The target is a helix-turn-helix protein from Algoriphagus locisalis, possibly a single domain of it: MFSGISKETYSLIPNIIIVFINVKFDINFISLQGNIAIVKDNYKEYRIAFGENLRKLRKARNLDPIDLAALIGGVDPKQIYRIENAENIPSHEMIIAIAVKLGYTPAQLHDFKFPLKLNTEFRKVDHVSSKSNLTYLRRLMDESDFLKDNRTVSEIVSKCSELFKIDLKSTSVSIALKSLVIKNELVRTPSSKRKNRYLYRIKN

The starting binder is a nanobody (VHH), numbered sequentially along its chain: QVQLQESGGGLVQPGGSLRLSCAASGTILSIHVTGWYRQAPGKERELVASIGSRGRTYYAESVEGRFTISRDNVKNTLYLQMNSLKPEDTAMYYCRDLDTLSWGQGTQVTVSS

Structure prediction before any mutation:
Amino acid sequence: MFSGISKETYSLIPNIIIVFINVKFDINFISLQGNIAIVKDNYKEYRIAFGENLRKLRKARNLDPIDLAALIGGVDPKQIYRIENAENIPSHEMIIAIAVKLGYTPAQLHDFKFPLKLNTEFRKVDHVSSKSNLTYLRRLMDESDFLKDNRTVSEIVSKCSELFKIDLKSTSVSIALKSLVIKNELVRTPSSKRKNRYLYRIKN
Amino acid sequence: QVQLQESGGGLVQPGGSLRLSCAASGTILSIHVTGWYRQAPGKERELVASIGSRGRTYYAESVEGRFTISRDNVKNTLYLQMNSLKPEDTAMYYCRDLDTLSWGQGTQVTVSS
Repeated sequence: MFSGISKETYSLIPNIIIVFINVKFDINFISLQGNIAIVKDNYKEYRIAFGENLRKLRKARNLDPIDLAALIGGVDPKQIYRIENAENIPSHEMIIAIAVKLGYTPAQLHDFKFPLKLNTEFRKVDHVSSKSNLTYLRRLMDESDFLKDNRTVSEIVSKCSELFKIDLKSTSVSIALKSLVIKNELVRTPSSKRKNRYLYRIKN
Repeated sequence: QVQLQESGGGLVQPGGSLRLSCAASGTILSIHVTGWYRQAPGKERELVASIGSRGRTYYAESVEGRFTISRDNVKNTLYLQMNSLKPEDTAMYYCRDLDTLSWGQGTQVTVSS
């Protein structure tokens, strides 16, 4: 809940205090260095796009803002005007109420585009196909002497990261190494130090 | 091009009356949502009254019972009758066509003894 923060309860960290107050009231925050204004400006385009789309969809139902407020019930028409003018961000419950009463889904109220910068770290899966793993392992065999000695899977993964700037997943590399053993290109030796661990080297 | 021209502002005593007018060209007020906003010094613009395309009216709580919005469709003119004026009503008053998002230039209303 954003409503519990007041100026009297905050510690005096200058830029942070301004940020928290403004985020609560439709401004993300204000910074003495301007960084806060940039974050606020990133969401202004959403408010404009949502308001324009709402006005379009409301007019398609032949409703004035006063009519829409009456249809929803318990809503001051001033709120509809402010949303359409990009002065407010409606609550999620208000979005659902508007959508239902206009005969749309909440998704249809968001049928517009605006600039977004998505966090892509959740897509950084370093799964390389077994075809790609074999390619890097063959390059390791062909372009270095590293596998002339017995190496663990983790050592092989680390060396590929060093030489090729690629982060291979140990489980996938292990599968690819076993494939090369089956093809008689590598020799697999059990580790004397760890149960169910193996060492790999090229076959002479 | 939409043009909205306000008139009728001025200085008035508390309890007095004023009638604001907004003549429109380049738009048809009778088929649009139109209204009056005001901006007092140091405050944001706020909606005072609106009239819908079918004639339904809305008033801010602070002016209900004292102000009346109306529209003359022949003259393409929006009106705001302001009665029982208070010092709190002192502001720049703006006409707006909410369908075109057009603003007038504003007319000053000052309520002072």

Every structure and outcome here is computed, with nothing measured in a laboratory.

The first candidate makes the binder substitutions Thr57→Leu/Tyr58→Phe/Leu98→Ile/Leu101→Arg and is disfavored by the calculation. Two hydroxyls disappear from the CDR2 loop, while CDR3 gains a β-branched side chain and a positive charge. Neither this candidate nor the starting design can be placed reliably on the target, so contacts cannot explain the difference.

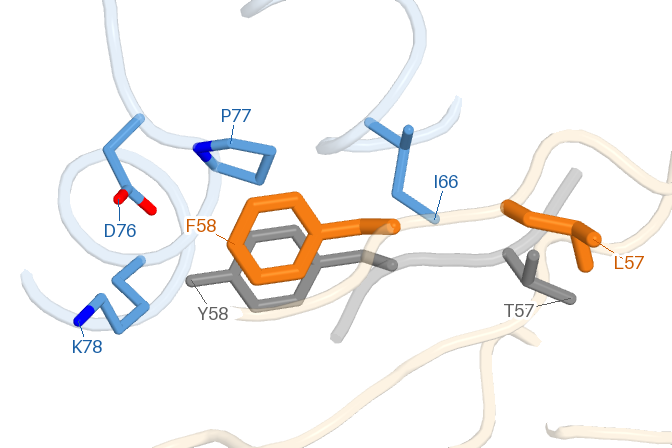
Binder Tyr58→Phe and Thr57→Leu are shown with target Ile66, Asp76, Pro77 and Lys78, with old side chains gray, new ones orange and target residues blue. The close-ups each come from a single predicted structure, whose polar contacts are dashed; only those that persist from model to model count as bonds in the text.

Gly52→Ser/Ser53→Phe/Tyr58→Phe/Leu98→Arg is predicted to bind worse than the starting design. CDR2 gives up a flexible glycine and gains an aromatic ring, and CDR3 trades a hydrophobic residue for a charged one. The binder's placement remains uncertain, and no single substitution can be blamed.

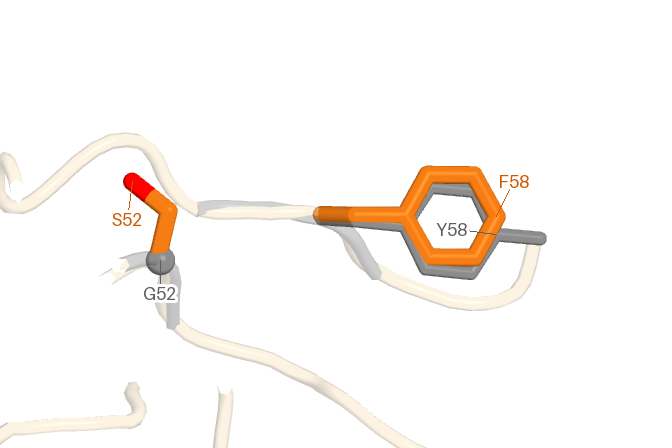
Binder Tyr58→Phe and Gly52→Ser are shown with the old binder superposed on the new pose and no target residue near enough to draw.

With Val33→Trp alone, the modelled interface deteriorates. A large indole replaces a compact side chain in CDR1. Its bulk may be hard to accommodate, but without a dependable pose that is only a guess.

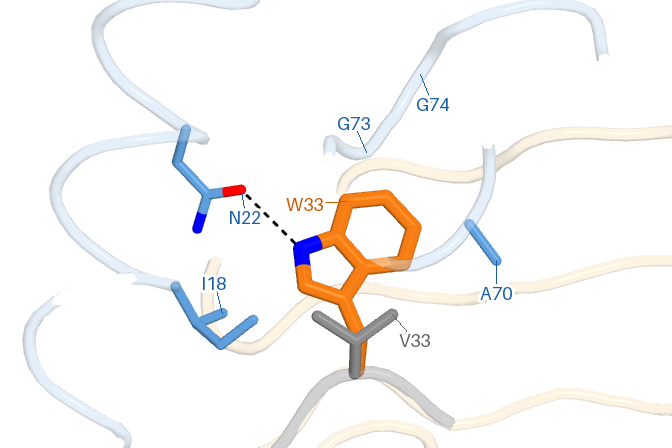
Binder Val33→Trp appears with target Ile18, Asn22, Ala70, Gly73 and Gly74, the old binder superposed on the new pose.

Next comes Gly52→Pro/Arg56→Trp/Thr57→Ile/Leu98→Arg, which the calculation disfavors. Proline restricts the CDR2 backbone, tryptophan and isoleucine make that loop more hydrophobic, and arginine adds charge to CDR3. There are again no trustworthy contacts to interpret, and the starting sequence remains the best design so far.

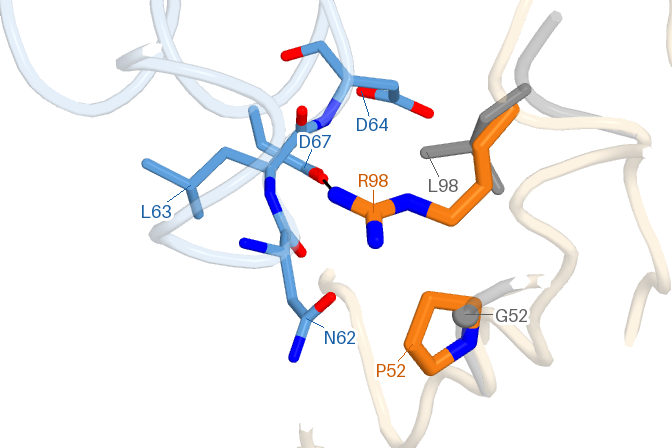
Binder Leu98→Arg and Gly52→Pro appear with target Asn62, Leu63, Asp64 and Asp67, the old binder superposed on the new pose.

Ser53→Tyr, in CDR2, improves the modelled interface and is carried forward. The binder now takes up a defined position, in which Tyr53 rests against target Asn62, Leu63 and Asp64 and makes a backbone hydrogen bond to that aspartate. A broad ring lying along this target loop plausibly helps settle the pose, although the backbone bond does not itself require tyrosine.

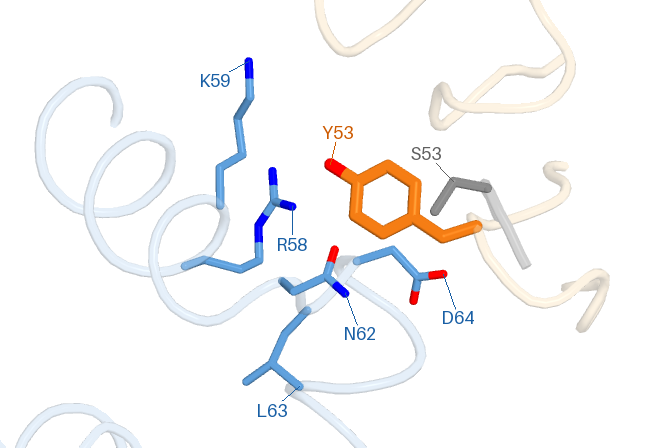
Binder Ser53→Tyr is shown with target Arg58, Lys59, Asn62, Leu63 and Asp64.

Adding Leu98→His in CDR3 gives a candidate that is predicted to bind better, and it becomes the best design so far. Leucine lies against target Tyr81. Histidine keeps that contact and adds a hydrogen bond to target Glu84. The imidazole seems suited to a site where an aromatic ring neighbors a carboxylate, since it offers both a flat face and a hydrogen-bond donor. Elsewhere, binder Tyr58 gains packing against target Asp76, while binder Asp99 loses its packing and backbone hydrogen bond with target Lys59.

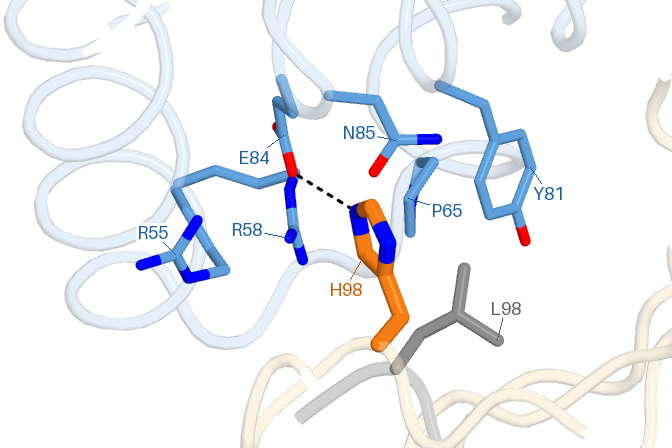
Binder Leu98→His is shown among target Arg55, Arg58, Pro65, Tyr81, Glu84 and Asn85.

With Val33→Trp/Tyr58→Pro/Arg96→Lys/Leu101→Phe, the modelled interface deteriorates sharply, and the pose is no longer reliable. All four replaced residues touch the target in the best design so far. Binder Val33 meets target Asp64, Pro65 and Tyr81, binder Arg96 hydrogen-bonds to target Asn85, and binder Leu101 leans on target Arg55. Binder Tyr58 lies against target Ile66, Asp76, Pro77 and Lys78 and hydrogen-bonds to the aspartate. Proline supplies neither its reach nor its hydroxyl, making it a likely cause, though the other changes may contribute.

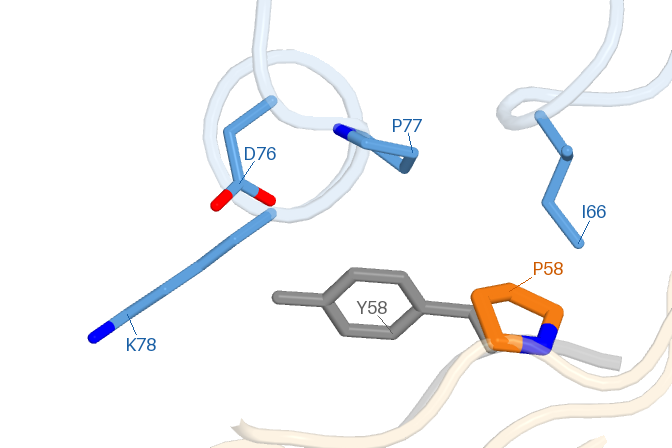
Binder Tyr58→Pro is overlaid on the earlier pose beside target Ile66, Asp76, Pro77 and Lys78.

Thr34→Asn/Arg56→Lys/His98→Ile/Asp99→Glu is strongly disfavored by the calculation, leaving no clear binding geometry. Before the change, binder Thr34 has no consistent target contact, Asp99 only grazes the target, and Arg56 rests on target Ile66. Isoleucine cannot reproduce the hydrogen bond from binder His98 to target Glu84. That is a reasonable explanation, but four simultaneous substitutions cannot establish it.

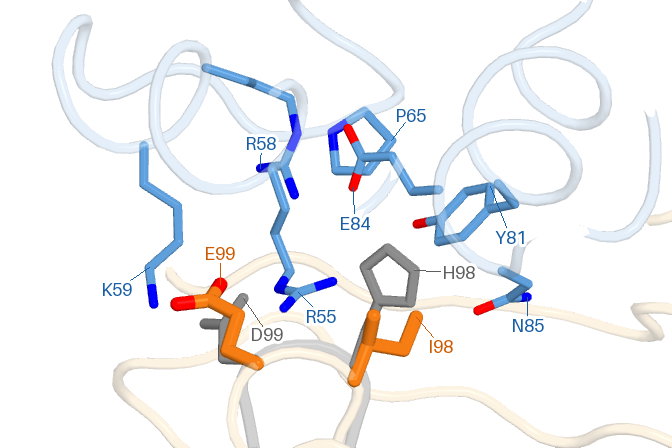
Binder His98→Ile and Asp99→Glu are overlaid on the earlier pose near target Arg55, Arg58, Lys59, Tyr81 and Glu84.

The candidate Ser50→Gly/Tyr53→Phe/Tyr58→Leu/His98→Tyr is predicted to bind far worse, and its placement is uncertain. It removes three hydroxyls from CDR2, including those linking binder Ser50 to target Tyr81 and binder Tyr58 to target Asp76. It also puts a longer aromatic side chain where histidine meets target Glu84. Disturbing several polar contacts together probably accounts for the loss.

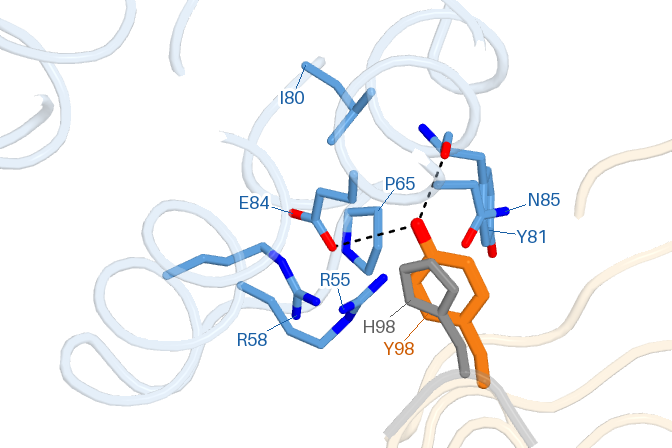
Binder His98→Tyr is shown with target Arg55, Arg58, Pro65, Ile80, Tyr81, Glu84 and Asn85.

Val33→Ala/Tyr53→Ser/Arg96→Asn/Leu101→Val is favored by the calculation, and all four substitutions are carried forward. Each makes a binder side chain smaller. Ala33 still touches target Asp64 and Pro65 but no longer reaches Tyr81. Ser53, a return to the starting residue, gives up the ring's packing but hydrogen-bonds to target Asp64 through both backbone and side chain. Asn96 loses the bond to target Asn85, while Val101 stays against target Arg55.

Elsewhere, binder Tyr58 loses its packing with target Asp76, but CDR3 gains contacts. Binder His98 forms a backbone hydrogen bond to target Arg55, and binder Asp99 forms a salt bridge with target Arg58 and regains its backbone bond to target Lys59. Smaller side chains may let this loop sit closer to the target helix, although the credit belongs to the set as a whole.

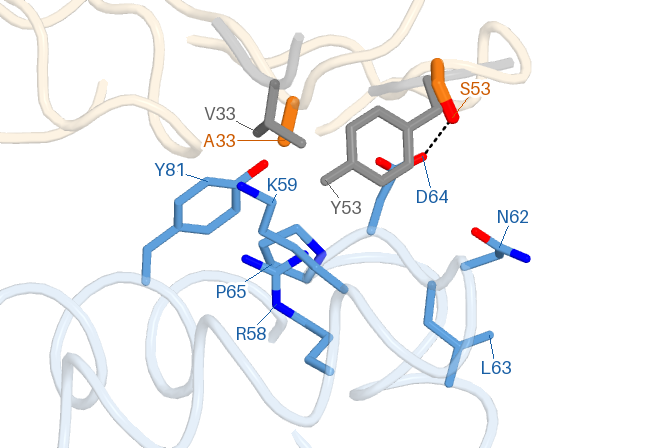
Binder Tyr53→Ser and Val33→Ala are shown with target Arg58, Lys59, Asn62, Leu63, Asp64, Pro65 and Tyr81.

Ile31→Asp leaves the modelled interface essentially unchanged in quality and is not kept. Neither side chain at this CDR1 position makes a lasting target contact, which probably explains why so large a chemical change is tolerated. Binder Tyr58 picks up packing with target Asp76, and binder Asp99 drops its backbone bond to target Lys59, with little net effect.

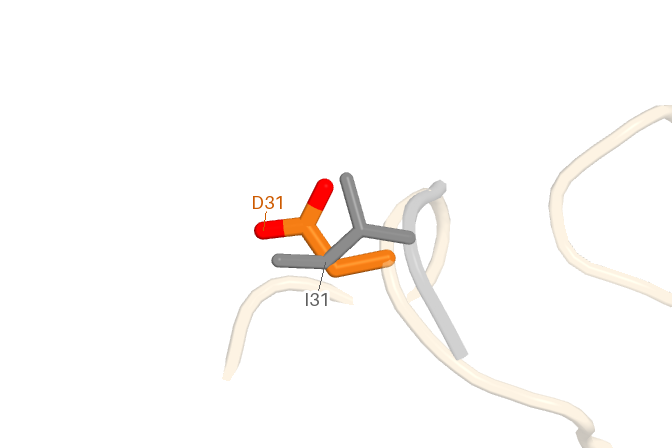
Binder Ile31→Asp is shown with no target residue close enough to draw.

Tyr58→Phe, by itself, is predicted to bind much worse than the best design so far. The binder's ring still lies against target Ile66, Pro77 and Lys78, and now against Asp76 too, but the hydrogen bond to that aspartate is gone. Because the two side chains differ only by a hydroxyl, the comparison points to this bond as an important anchor that packing alone does not replace.

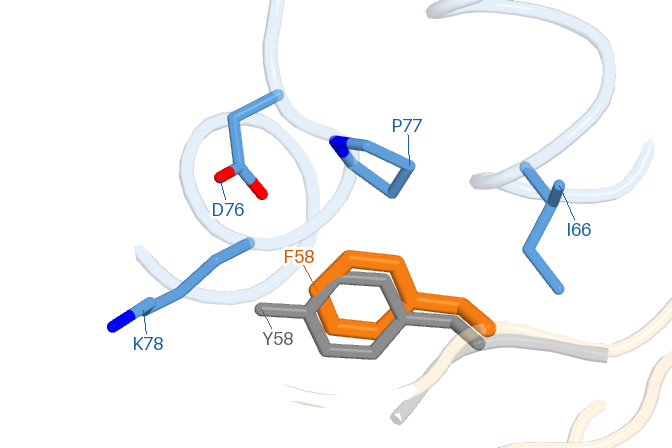
Binder Tyr58→Phe is shown against target Ile66, Asp76, Pro77 and Lys78.

On reverting His98→Leu, the modelled interface deteriorates greatly and the binder loses its defined position. Histidine contacts target Tyr81, Glu84 and, through the backbone, Arg55. Leucine could still offer a surface to the tyrosine but has no side-chain donor for the glutamate. Together with the earlier gain from the opposite substitution, this suggests that the position needs hydrogen bonding as well as packing.

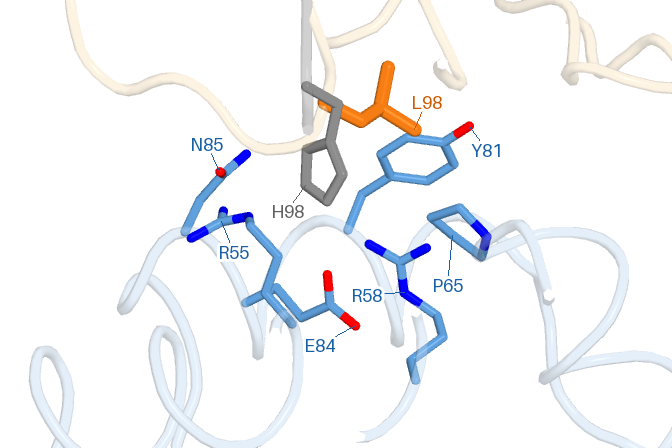
Binder His98→Leu is overlaid on the earlier pose among target Arg55, Arg58, Pro65, Tyr81, Glu84 and Asn85.

Val101→Tyr, in CDR3, is disfavored by the calculation. Valine simply rests against target Arg55, whereas tyrosine touches target Glu52 and Arg55 and hydrogen-bonds to both Arg55 and the backbone of target Glu84. However, the backbone bonds from binder His98 and Asp99 disappear, as does the contact between binder Ala33 and target Asp64. The larger residue appears to shift the binder, so that its local gains cost more elsewhere than they are worth.

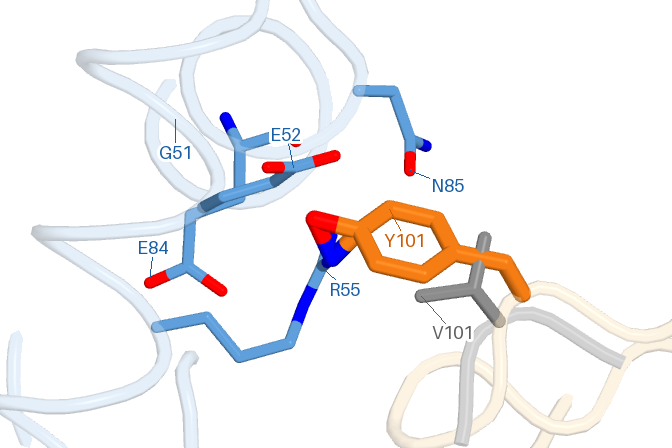
Binder Val101→Tyr is shown with target Gly51, Glu52, Arg55, Glu84 and Asn85.

For Ser50→Ile in CDR2, predicted binding is far worse. Serine both touches target Tyr81 and hydrogen-bonds to it. Isoleucine keeps the packing and also reaches target Ile66, but cannot make the bond. Binder framework residue Leu47 moves from target Tyr81 to Lys78, and binder Ala33 parts from target Asp64. The missing hydroxyl and the added bulk may both matter.

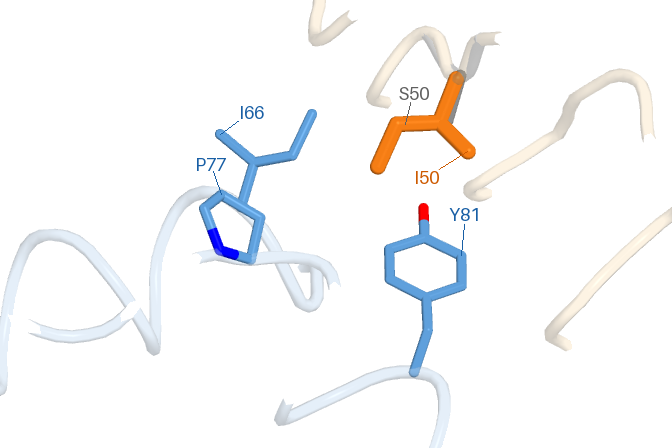
Binder Ser50→Ile appears with target Ile66, Pro77 and Tyr81, the old binder superposed on the new pose.

At the same position, Ser50→Asp is heavily disfavored by the calculation and yields no dependable pose. Aspartate could in principle accept a hydrogen bond from target Tyr81, but burying a charge near target Ile66 and Pro77 is likely to be costly. The two results at this site suggest a need for something small, polar and neutral.

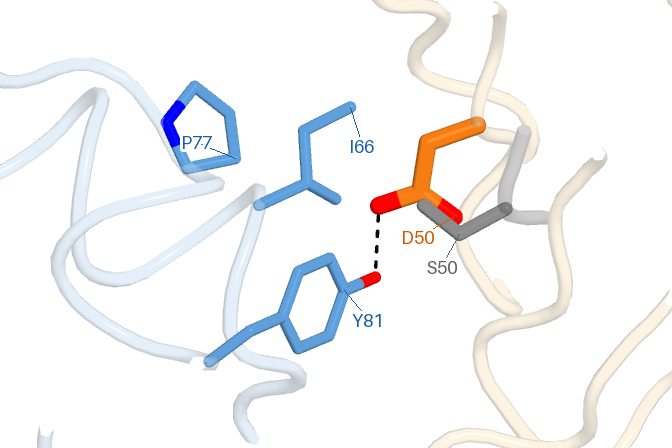
Binder Ser50→Asp is shown beside target Ile66, Pro77 and Tyr81.

Tyr58→Trp makes the modelled interface deteriorate severely, leaving the binder without a settled placement. Tryptophan is aromatic and can donate a hydrogen bond, but it is larger and carries its donor in a different place. It probably cannot fit against target Ile66, Pro77 and Lys78 while also bonding to Asp76 as tyrosine does.

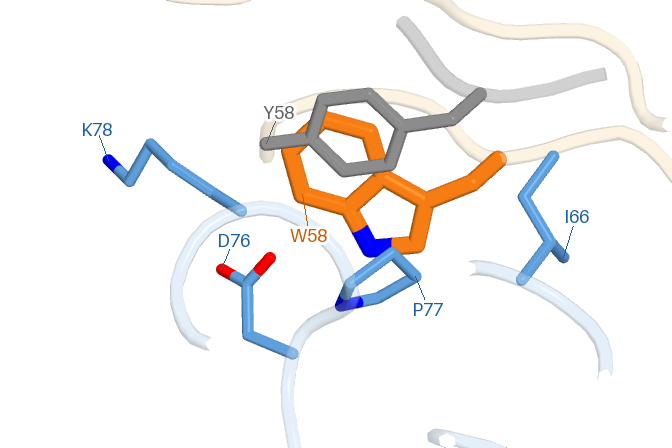
Binder Tyr58→Trp is shown with target Ile66, Asp76, Pro77 and Lys78.

With Asp99→Ser in CDR3, the candidate is predicted to bind much worse, and its pose becomes uncertain. The aspartate forms a salt bridge with target Arg58 and meets target Lys59 through packing and a backbone bond, though it also sits near the like charge of target Asp64. Serine removes both the attraction and the repulsion, and the result suggests that the attraction matters more.

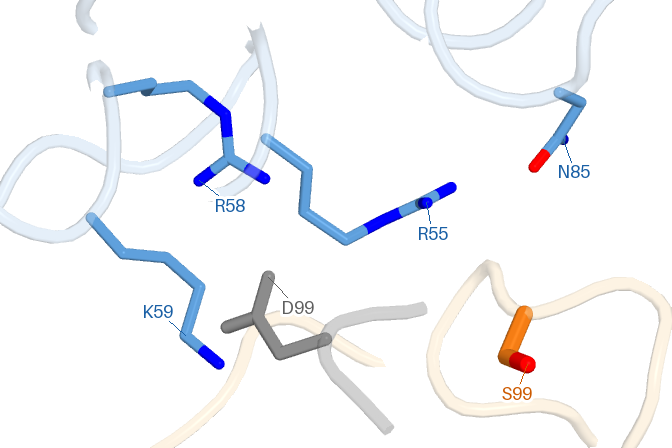
Binder Asp99→Ser is overlaid on the earlier pose near target Arg55, Arg58, Lys59 and Asn85.

The best design overall carries Val33→Ala/Arg96→Asn/Leu98→His/Leu101→Val, with position 53 back at serine. It is predicted to bind far better than the start, with moderate confidence in the modelled interface. Its sequence is: QVQLQESGGGLVQPGGSLRLSCAASGTILSIHATGWYRQAPGKERELVASIGSRGRTYYAESVEGRFTISRDNVKNTLYLQMNSLKPEDTAMYYCNDHDTVSWGQGTQVTVSS

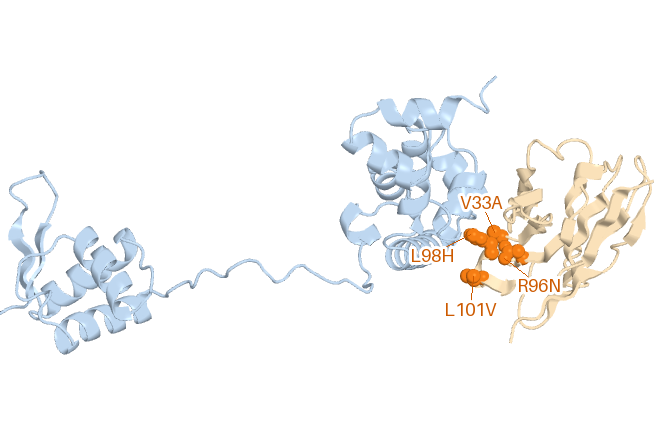
The whole final complex shows the target in pale blue and the binder in pale orange, with side chains that differ from the start as orange spheres.

Against this target, the predictions favor precisely placed polar groups supported by packing. Four binder positions stand out: a small, neutral serine at 50 for target Tyr81, a tyrosine at 58 whose hydroxyl reaches target Asp76, a histidine at 98 for target Tyr81 and Glu84, and a negatively charged aspartate at 99 for target Arg58. In the final model, binder Arg54 and Arg56 also form salt bridges with target Asp67, and binder Tyr37 hydrogen-bonds to target Asn85, although none of these three is tested alone.

Around those anchors, the predictions favor compact residues at binder positions 33, 53, 96 and 101, taken as a group, while position 31 appears tolerant. They argue against bulk or negative charge at 50, other aromatics in place of tyrosine at 58, an aliphatic residue at 98, loss of the charge at 99, and a large ring at 101 that gains its own contacts at the expense of the CDR3 backbone bonds.